The target, a CsbD-like protein from Advenella: MIIFKNKWKADAFKVILKERWINLSTDELTEIGGDPEKLMSILQFDYGYPRKAAEREVKSFWASYSAAHV

The starting antibody Fv: VH: QVQLQESGPGLVKPSETLSLTCTVSGGDDDYFNYDVGWIRQPPGKGLEWIGSIDYSGSTYYNPSLKSRVTISVDTSKNQFSLKMNSMTAADTAVYYCARLRLRKIFGSGEPRPGTIRYWGQGTLVTVSS VL: QSALTQPPSVSGAPGQRVAISCTGSSAVIGNDGYVHWYQQLPRTAPKLLIYGGTIRPSGVPDRFSGSQSGTSASLVITGLQPEDEADYFCQSNDSDTGSAVFGTGTKVTVL

Backbone model:
């Protein structure tokens, strides 16, 4: 779970999500926020990912993002 | 924010054709992720799916209504139309247009209608006897 | 037929918990059969309340929650308030046609 200090940082994170998953809608990006469980649910629903694939993708994304933005 | 507005006649004679238009405004940067759909609700009753159309013009219809329904799009005006032939008293209902979030199947390129994200206010269509 | 079945009505006092079930066949709540919920206040259009079984859109209070297992889904309202008196519909998609399928509707009454 990422809690953003301000709206501008939250908006920057949405851009990073959208770049990796182009079909995420503006509504969904807002609803995900910094919550990896919500991203995993939305990937299963909108992208049709099997659960294990969604878990793998979210875990990989979060690890990469956290390493780059400590 | 996305807004949808239905327009058209509120009264239709039996056996004639209903023609409604839905104008979509706001939030258009995500239009590839959404279809426009039509749903109706007879007074005091439940919701019935009519069909949907994407911005490419591909349509998906409720099989029970397909023979008398045509949905079309004019992307230059962000307008979506519903035509329903051979109206009867049973077709008296509030008609909604709505914005549907598309879904992808993992490993497939064909999107499908999913969540009804935004609804218009609805317009009552009465079929007079 | 391919309907989603809901109880016709449920009721509770302010502050209480109510639950609404939504059940269907595997063709309707199947492999890709995520369930969505809509609130319809009197004489208004439905409003999206829960999607993808569990996800709340922005602006929906956290006293609304959804869950889904097998061919069944549930909407729970905790801390029931007078403004929650409305009709609630579940919705899924037919796995073969992609068509939207609505539940029969549940009237929630606040006592």
């Amino acid at each position: 779970m990422i809690i953003f200090k301000n709206k501008w940082k939250a908006d920057a994170f949405k851009v990073i999500l959208k770049e990796r998953w182009i079909n995420l809608s503006t509504d969904e990006l807002t609803e995900i926020g910094g919550d990896p469980e919500k991203l995993m649910s939305i990937l299963q629903f909108d992208y049709g990912y099997p659960r294990k694939a969604a878990e793998r993708e979210v875990k990989s994304f979060w690890a990469s993002y956290s390493a780059a933005h400590v | 924010q996305v807004q949808l507005q239905e327009s058209g006649p509120g009264l239709v004679k039996p056996s004639e054709t209903l023609s409604l238009t839905c104008t979509v405004s706001g939030g258009d940067d995500d239009y590839f992720n959404y279809d426009v759909g039509w749903i109706r609700q007879p007074p005091g009753k439940g919701l019935e799916w009519i069909g949907s159309i994407d911005y490419s013009g591909s349509t998906y219809y409720n099989p029970s209504l397909k023979s008398r329904v045509t949905i079309s799009v004019d992307t230059s005006k962000n307008q979506f139309s519903l035509k329903m032939n051979s109206m009867t008293a049973a077709d008296t209902a509030v008609y909604y247009c709505a914005r549907l979030r598309l879904r992808k199947i993992f490993g497939s390129g064909e999107p499908r209608p999913g969540t009804i994200r935004y609804w218009g206010q609805g317009t009552l269509v009465t079929v007079s006897s | 037929q391919s309907a989603l079945t809901q109880p016709p009505s449920v009721s509770g006092a302010p502050g209480q918990r109510v639950a609404i079930s939504c059940t269907g066949s595997s063709a309707v709540i199947g492999n890709d059969g995520y369930v969505h919920w809509y609130q319809q206040l009197p004489r208004t259009a439905p409003k999206l309340l829960i999607y993808g079984g569990t996800i709340r859109p922005s602006g929906v209070p956290d006293r609304f929650s959804g869950s889904q297992s097998g061919t069944s889904a549930s909407l729970v309202i905790t801390g029931l308030q007078p403004e929650d008196e409305a009709d609630y519909f579940c919705q899924s998609n037919d796995s073969d046609t992609g068509s939207a399928v609505f539940g029969t509707g549940t009237k929630v009454t606040v006592l």

The site was largely helical, with an acidic patch (D27, E28, E31, D46), a hydrophobic face around I42 and F45, and loops at I22–S25 and G48–P50. Binder residues are marked HC (heavy chain) or LC (light chain) and numbered sequentially along each chain; unmarked residues are the target's.

Every structure and outcome here was computed, and none came from an assay. Each variant was built on the best design so far, the incumbent, and compared with it.

## HC D30L + LC Y34S

HC D30 formed a salt bridge with K18, while LC Y34 lay against Q44 and F45. Swapping both gave a predicted loss of affinity. The leucine found no steady partner and the serine only grazed F45, so losing either the charge pair or the ring could explain it.

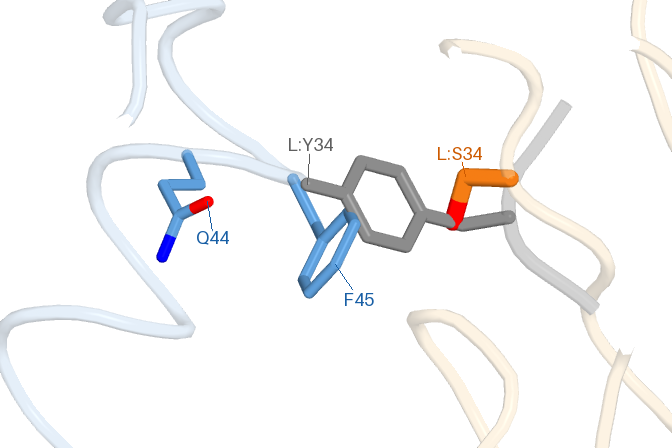
LC Y34S beside Q44 and F45, with the old side chain gray, the new one orange and target residues blue. The close-ups each come from a single predicted structure, whose polar contacts are dashed; the description keeps to bonds found in a majority of the models.

## HC D30E + HC R101K

Consider HC D30, paired with K18, and HC R101, which bridged E28 and D46 and hydrogen-bonded to the N23 backbone. These conservative swaps improved predicted binding, and the variant became the incumbent.

HC K101 kept the arginine's polar contacts and added packing on S25. HC E30 traded K18 for S25 and hydrogen bonds to T26. Preserving charge while adjusting reach may have helped, though neither swap was tested alone.

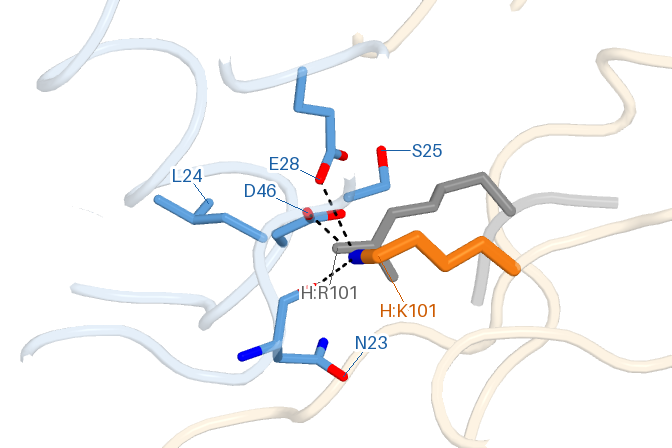
HC R101K among N23, S25, E28 and D46.

## HC K101P + HC L102S + LC S58N

HC K101 sat between E28 and D46, HC L102 brushed N23, and the LC S58 backbone bonded to E31. The sequence with these swaps was predicted to bind far more loosely.

The pose shifted. LC N58 gained hydrogen bonds to T30 and K38, but the proline merely rested on D46. Removing a positive charge from this acidic patch was the likeliest cost.

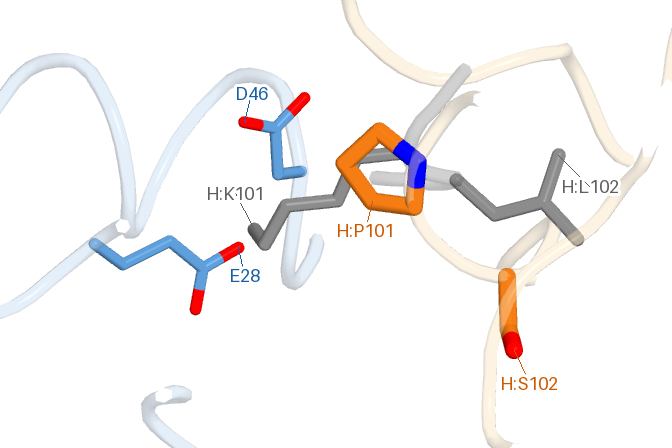
HC K101P + HC L102S near E28 and D46, with the old binder laid onto the new pose.

## HC K104H

HC K104 leaned on N23 and made a backbone-to-backbone hydrogen bond with D46. With histidine there, the binder was predicted to outbind the incumbent, and it took over.

The histidine kept both interactions. Elsewhere, HC I105 reached G48, and HC D28 replaced HC E30 as the partner of T26. The gain belonged to this lone swap, perhaps through a subtle resettling of the loops.

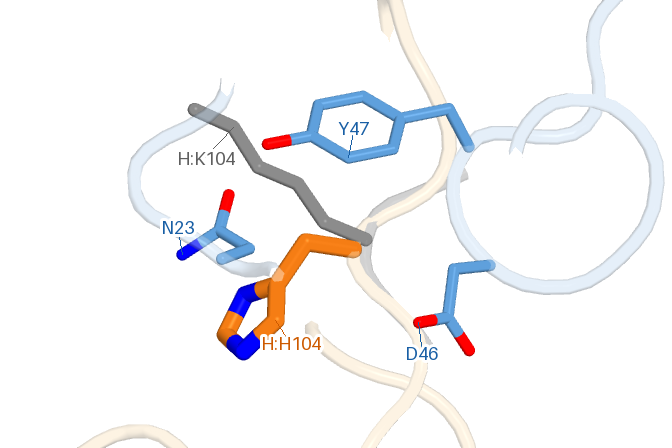
HC K104H beside N23, D46 and Y47.

## HC Y34P + HC F106M + LC R56I

HC F106 packed against Y49 and bonded to Y47 backbone to backbone; HC Y34 and LC R56 only skimmed S25 and E31, respectively. In silico, these swaps lowered affinity sharply.

Methionine preserved the phenylalanine's contacts, but the pose moved and HC E30 lost the K18 salt bridge, which it had regained in the incumbent. The proline may have distorted CDR-H1.

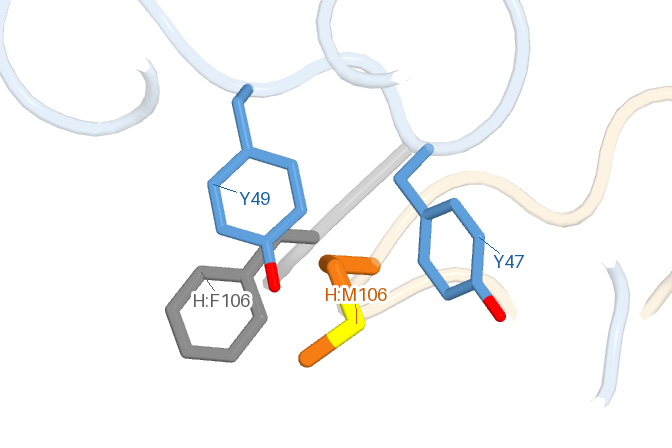
HC F106M beside Y47 and Y49.

## HC F32L + HC F106L + LC I55Y

HC F32 lightly touched I22 and N23, HC F106 lay on Y49, and LC I55 nestled against S41 and I42. With all three replaced, predicted affinity fell steeply.

HC L106 still reached Y47 and Y49, but neither HC L32 nor LC Y55 held a steady contact. Tyrosine may have been too bulky for the isoleucine's place against the helix.

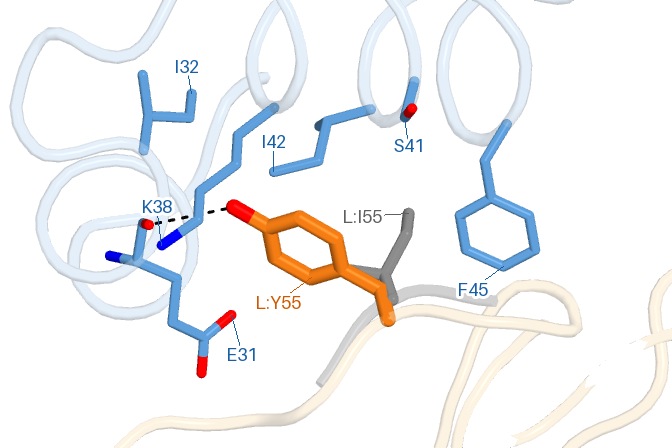
LC I55Y near S41, I42 and F45.

## HC N33T + HC T115M

HC N33 rested on N23, and HC T115 just reached F45. The prediction for this pair was a loss of affinity.

The threonine stayed on N23 and the methionine packed against F45, while HC R103 came off D46 and LC Y34 lost a hydrogen bond to the Q44 backbone. The added packing may have come at its neighbours' expense.

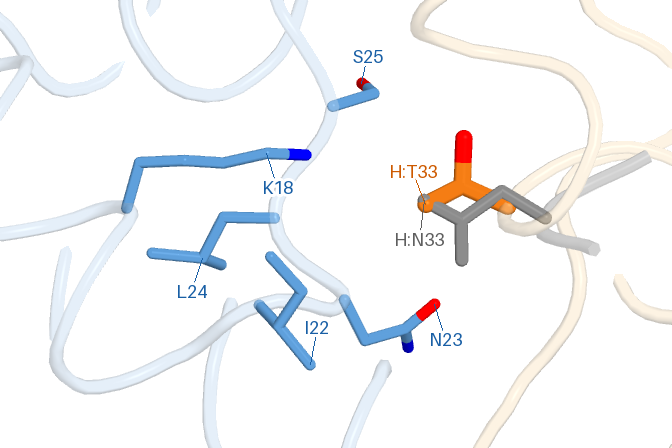
HC N33T beside I22, N23 and S25.

## HC F106Y + HC P113L

Take HC F106, on Y47 and Y49, and HC P113, which had no steady target contact. Swapping them made predicted binding much worse.

Tyrosine kept the same contacts and leucine made none, though the K18 salt bridge disappeared. One possibility is that the proline had been holding the long CDR-H3 in shape.

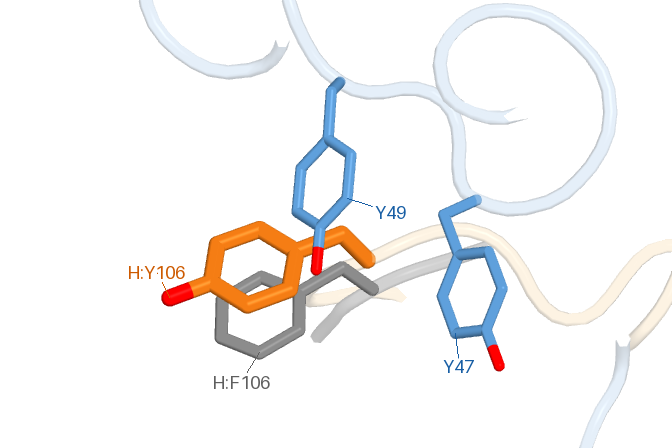
HC F106Y beside Y47 and Y49.

## HC Y34T + LC G52R

HC Y34 grazed S25, and LC G52 grazed F45. This sequence was predicted to bind far more loosely, and the model could not place it on the target with confidence.

That left no reliable contacts to read. A long, charged arginine may have crowded the F45 face, or HC Y34 may have been supporting its own loop.

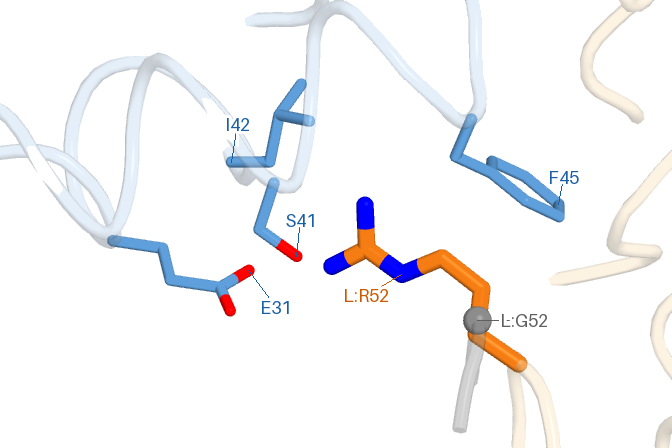
LC G52R near S41, I42 and F45.

## LC Y34R + LC H36W

Both original rings packed on F45, and LC Y34 also bonded to the Q44 backbone. Carrying these swaps, the binder was expected to underperform the incumbent.

The arginine stayed on F45 and bonded to S41, but the tryptophan made only glancing contact with F45 and D46. The larger ring probably fitted poorly, and the K18 salt bridge was lost too.

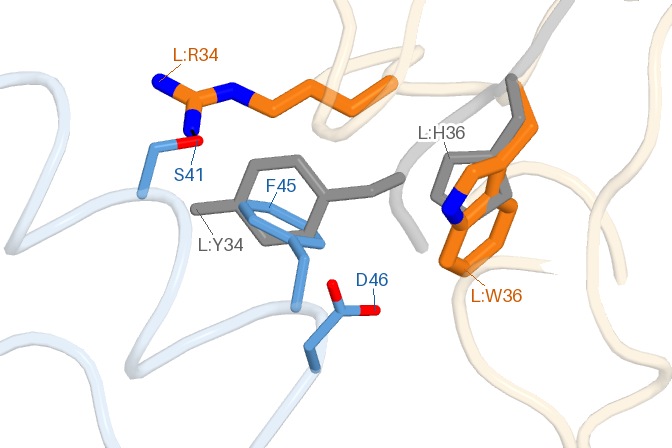
LC Y34R + LC H36W near S41, F45 and D46, with the old binder laid onto the new pose.

## HC F106Y + HC G109P + LC G52V

HC F106 engaged Y47 and Y49, HC G109 had no steady partner, and LC G52 hardly reached F45. In silico, these swaps raised affinity, making a new incumbent.

Valine packed on S41 and F45, plausibly filling space that glycine had left empty. Tyrosine moved onto G48 and P50, and HC F32 settled against I22. The proline made no steady contact but may have stiffened CDR-H3. HC F106Y had also appeared in a much poorer variant, so its effect could not be separated from its company.

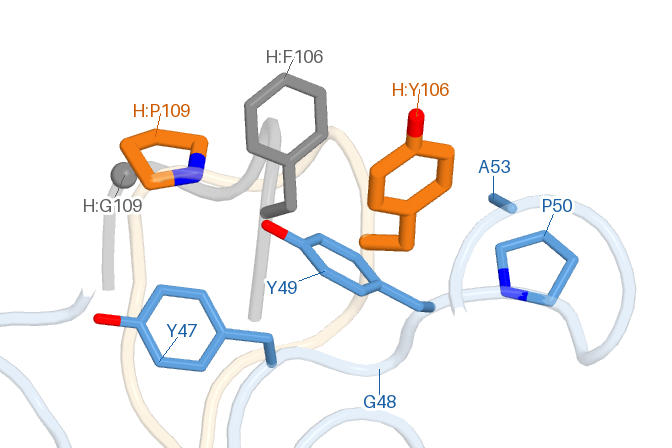
HC F106Y + HC G109P near G48, Y49 and P50.

## HC F32D + HC N33T + HC I116V

HC F32 lay on I22 and HC N33 on N23, while HC I116 had no steady target contact. With these modified, predicted affinity fell.

The aspartate bridged to K18 and hydrogen-bonded to T26, but neither the threonine nor the valine engaged the target. The new polar contacts apparently did not repay the lost packing on I22 and N23.

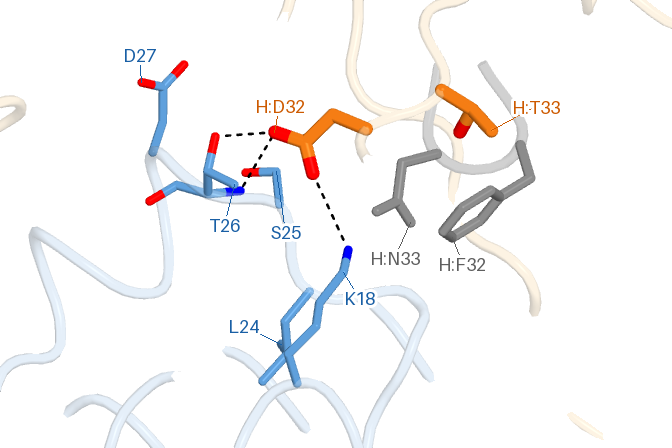
HC F32D + HC N33T near K18, S25 and T26, with the old binder laid onto the new pose.

## HC E30Y + LC H36D

HC E30 paired with K18, and LC H36 pressed against F45. The result of swapping them was a predicted drop in affinity.

Tyrosine still touched K18 but could not form a salt bridge, and the aspartate lost F45. A negative charge likely suited that aromatic surface poorly, especially with D46 next door.

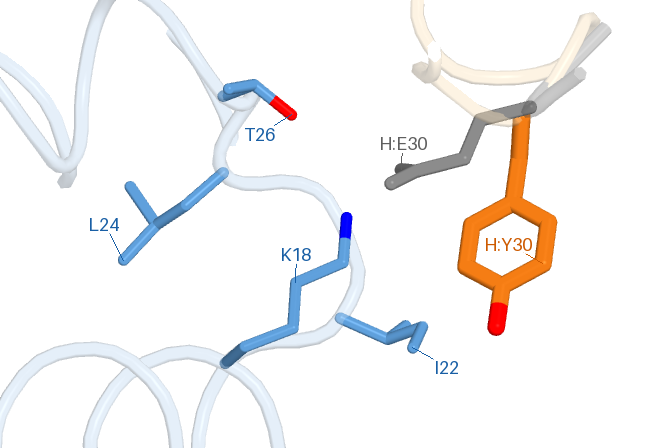
HC E30Y near K18, I22 and T26.

## HC N33D + LC R56K

Consider HC N33, on N23, and LC R56, at the fringe of E31. These swaps worsened predicted binding.

The lysine's contact stayed marginal. The aspartate left N23 for K18, S25 and T26, and HC F32 came away from I22. Once again, polar contacts here seemed a poor exchange for packing on the loop.

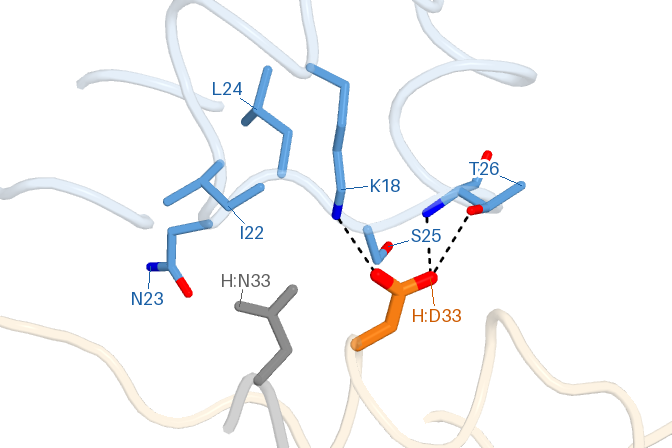
HC N33D near K18, N23, S25 and T26.

## HC Y34N + HC I105F + HC R117W

HC R117 formed salt bridges with D27 and E31, while HC Y34 brushed S25 and HC I105 brushed Y47. The resulting sequence was predicted to bind much more loosely.

In a shifted pose, the asparagine bonded to the T26 and D27 backbone and the phenylalanine found no steady partner. Tryptophan covered D27, E28 and E31 without balancing their charge, probably the main cost even though HC R99 picked up D27.

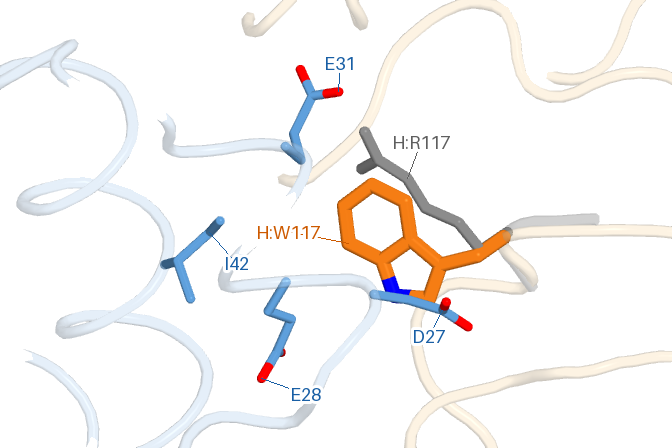
HC R117W near D27, E28 and E31, with the old binder laid onto the new pose.

## HC F32M + HC K101H + LC P57K

HC F32 packed on I22, HC K101 tied together N23, S25, E28 and D46, and LC P57 skimmed E31. With these swaps, the binder was expected to trail the incumbent.

Methionine lost I22, and LC K57 stayed peripheral. Histidine held E28 but not N23, S25 or D46; being shorter and mostly neutral, it was probably a weak substitute for lysine.

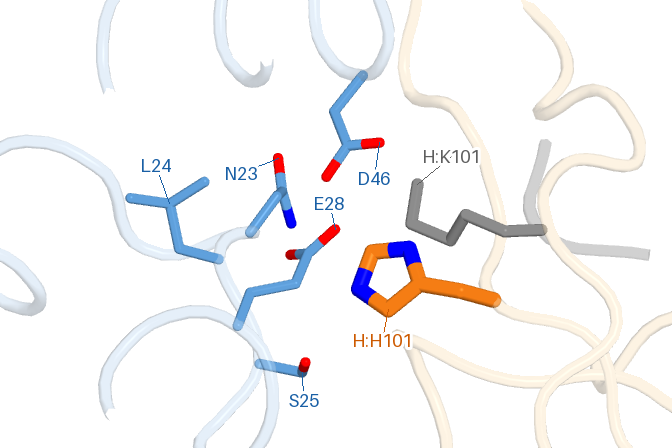
HC K101H among N23, S25, E28 and D46.

## What the target wants

The best design carried HC D30E + HC R101K + HC K104H + HC F106Y + HC G109P + LC G52V. It was predicted to bind far better than the start, with a confidently modelled interface.

Its sequence: VH: QVQLQESGPGLVKPSETLSLTCTVSGGDDEYFNYDVGWIRQPPGKGLEWIGSIDYSGSTYYNPSLKSRVTISVDTSKNQFSLKMNSMTAADTAVYYCARLKLRHIYGSPEPRPGTIRYWGQGTLVTVSS VL: QSALTQPPSVSGAPGQRVAISCTGSSAVIGNDGYVHWYQQLPRTAPKLLIYVGTIRPSGVPDRFSGSQSGTSASLVITGLQPEDEADYFCQSNDSDTGSAVFGTGTKVTVL

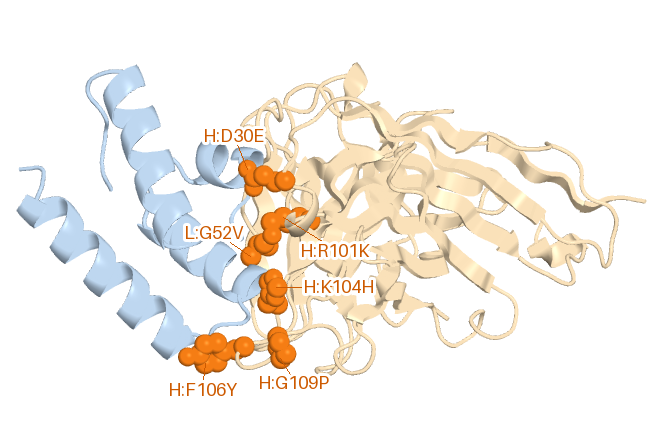
The final complex, with the target pale blue, the binder pale orange and side chains that differ from the start as orange spheres.

Most swaps came in groups, so the lessons for single positions are inferences. The predictions favored long, positive side chains over the acidic patch, with lysine at HC 101 for D46 and arginine at HC 117 for D27 and E31. They also favored an acid at HC 30, facing K18.

Around I42 and F45, they favored close packing from LC Y34, LC H36, LC V52 and LC I55, alongside the unchanged LC Y51 and HC R103. On the target's loops, the preferred arrangement put HC F32 on I22, HC N33 and HC H104 on N23, and HC Y106 on G48 and P50.

The predictions argued against removing those charges, putting much bulkier side chains at LC 36, 52 or 55, or trading the I22 and N23 packing for polar contacts. They also suggested leaving HC Y34 and HC P113 alone: neither made much contact with the target, yet every variant that replaced one fared far worse.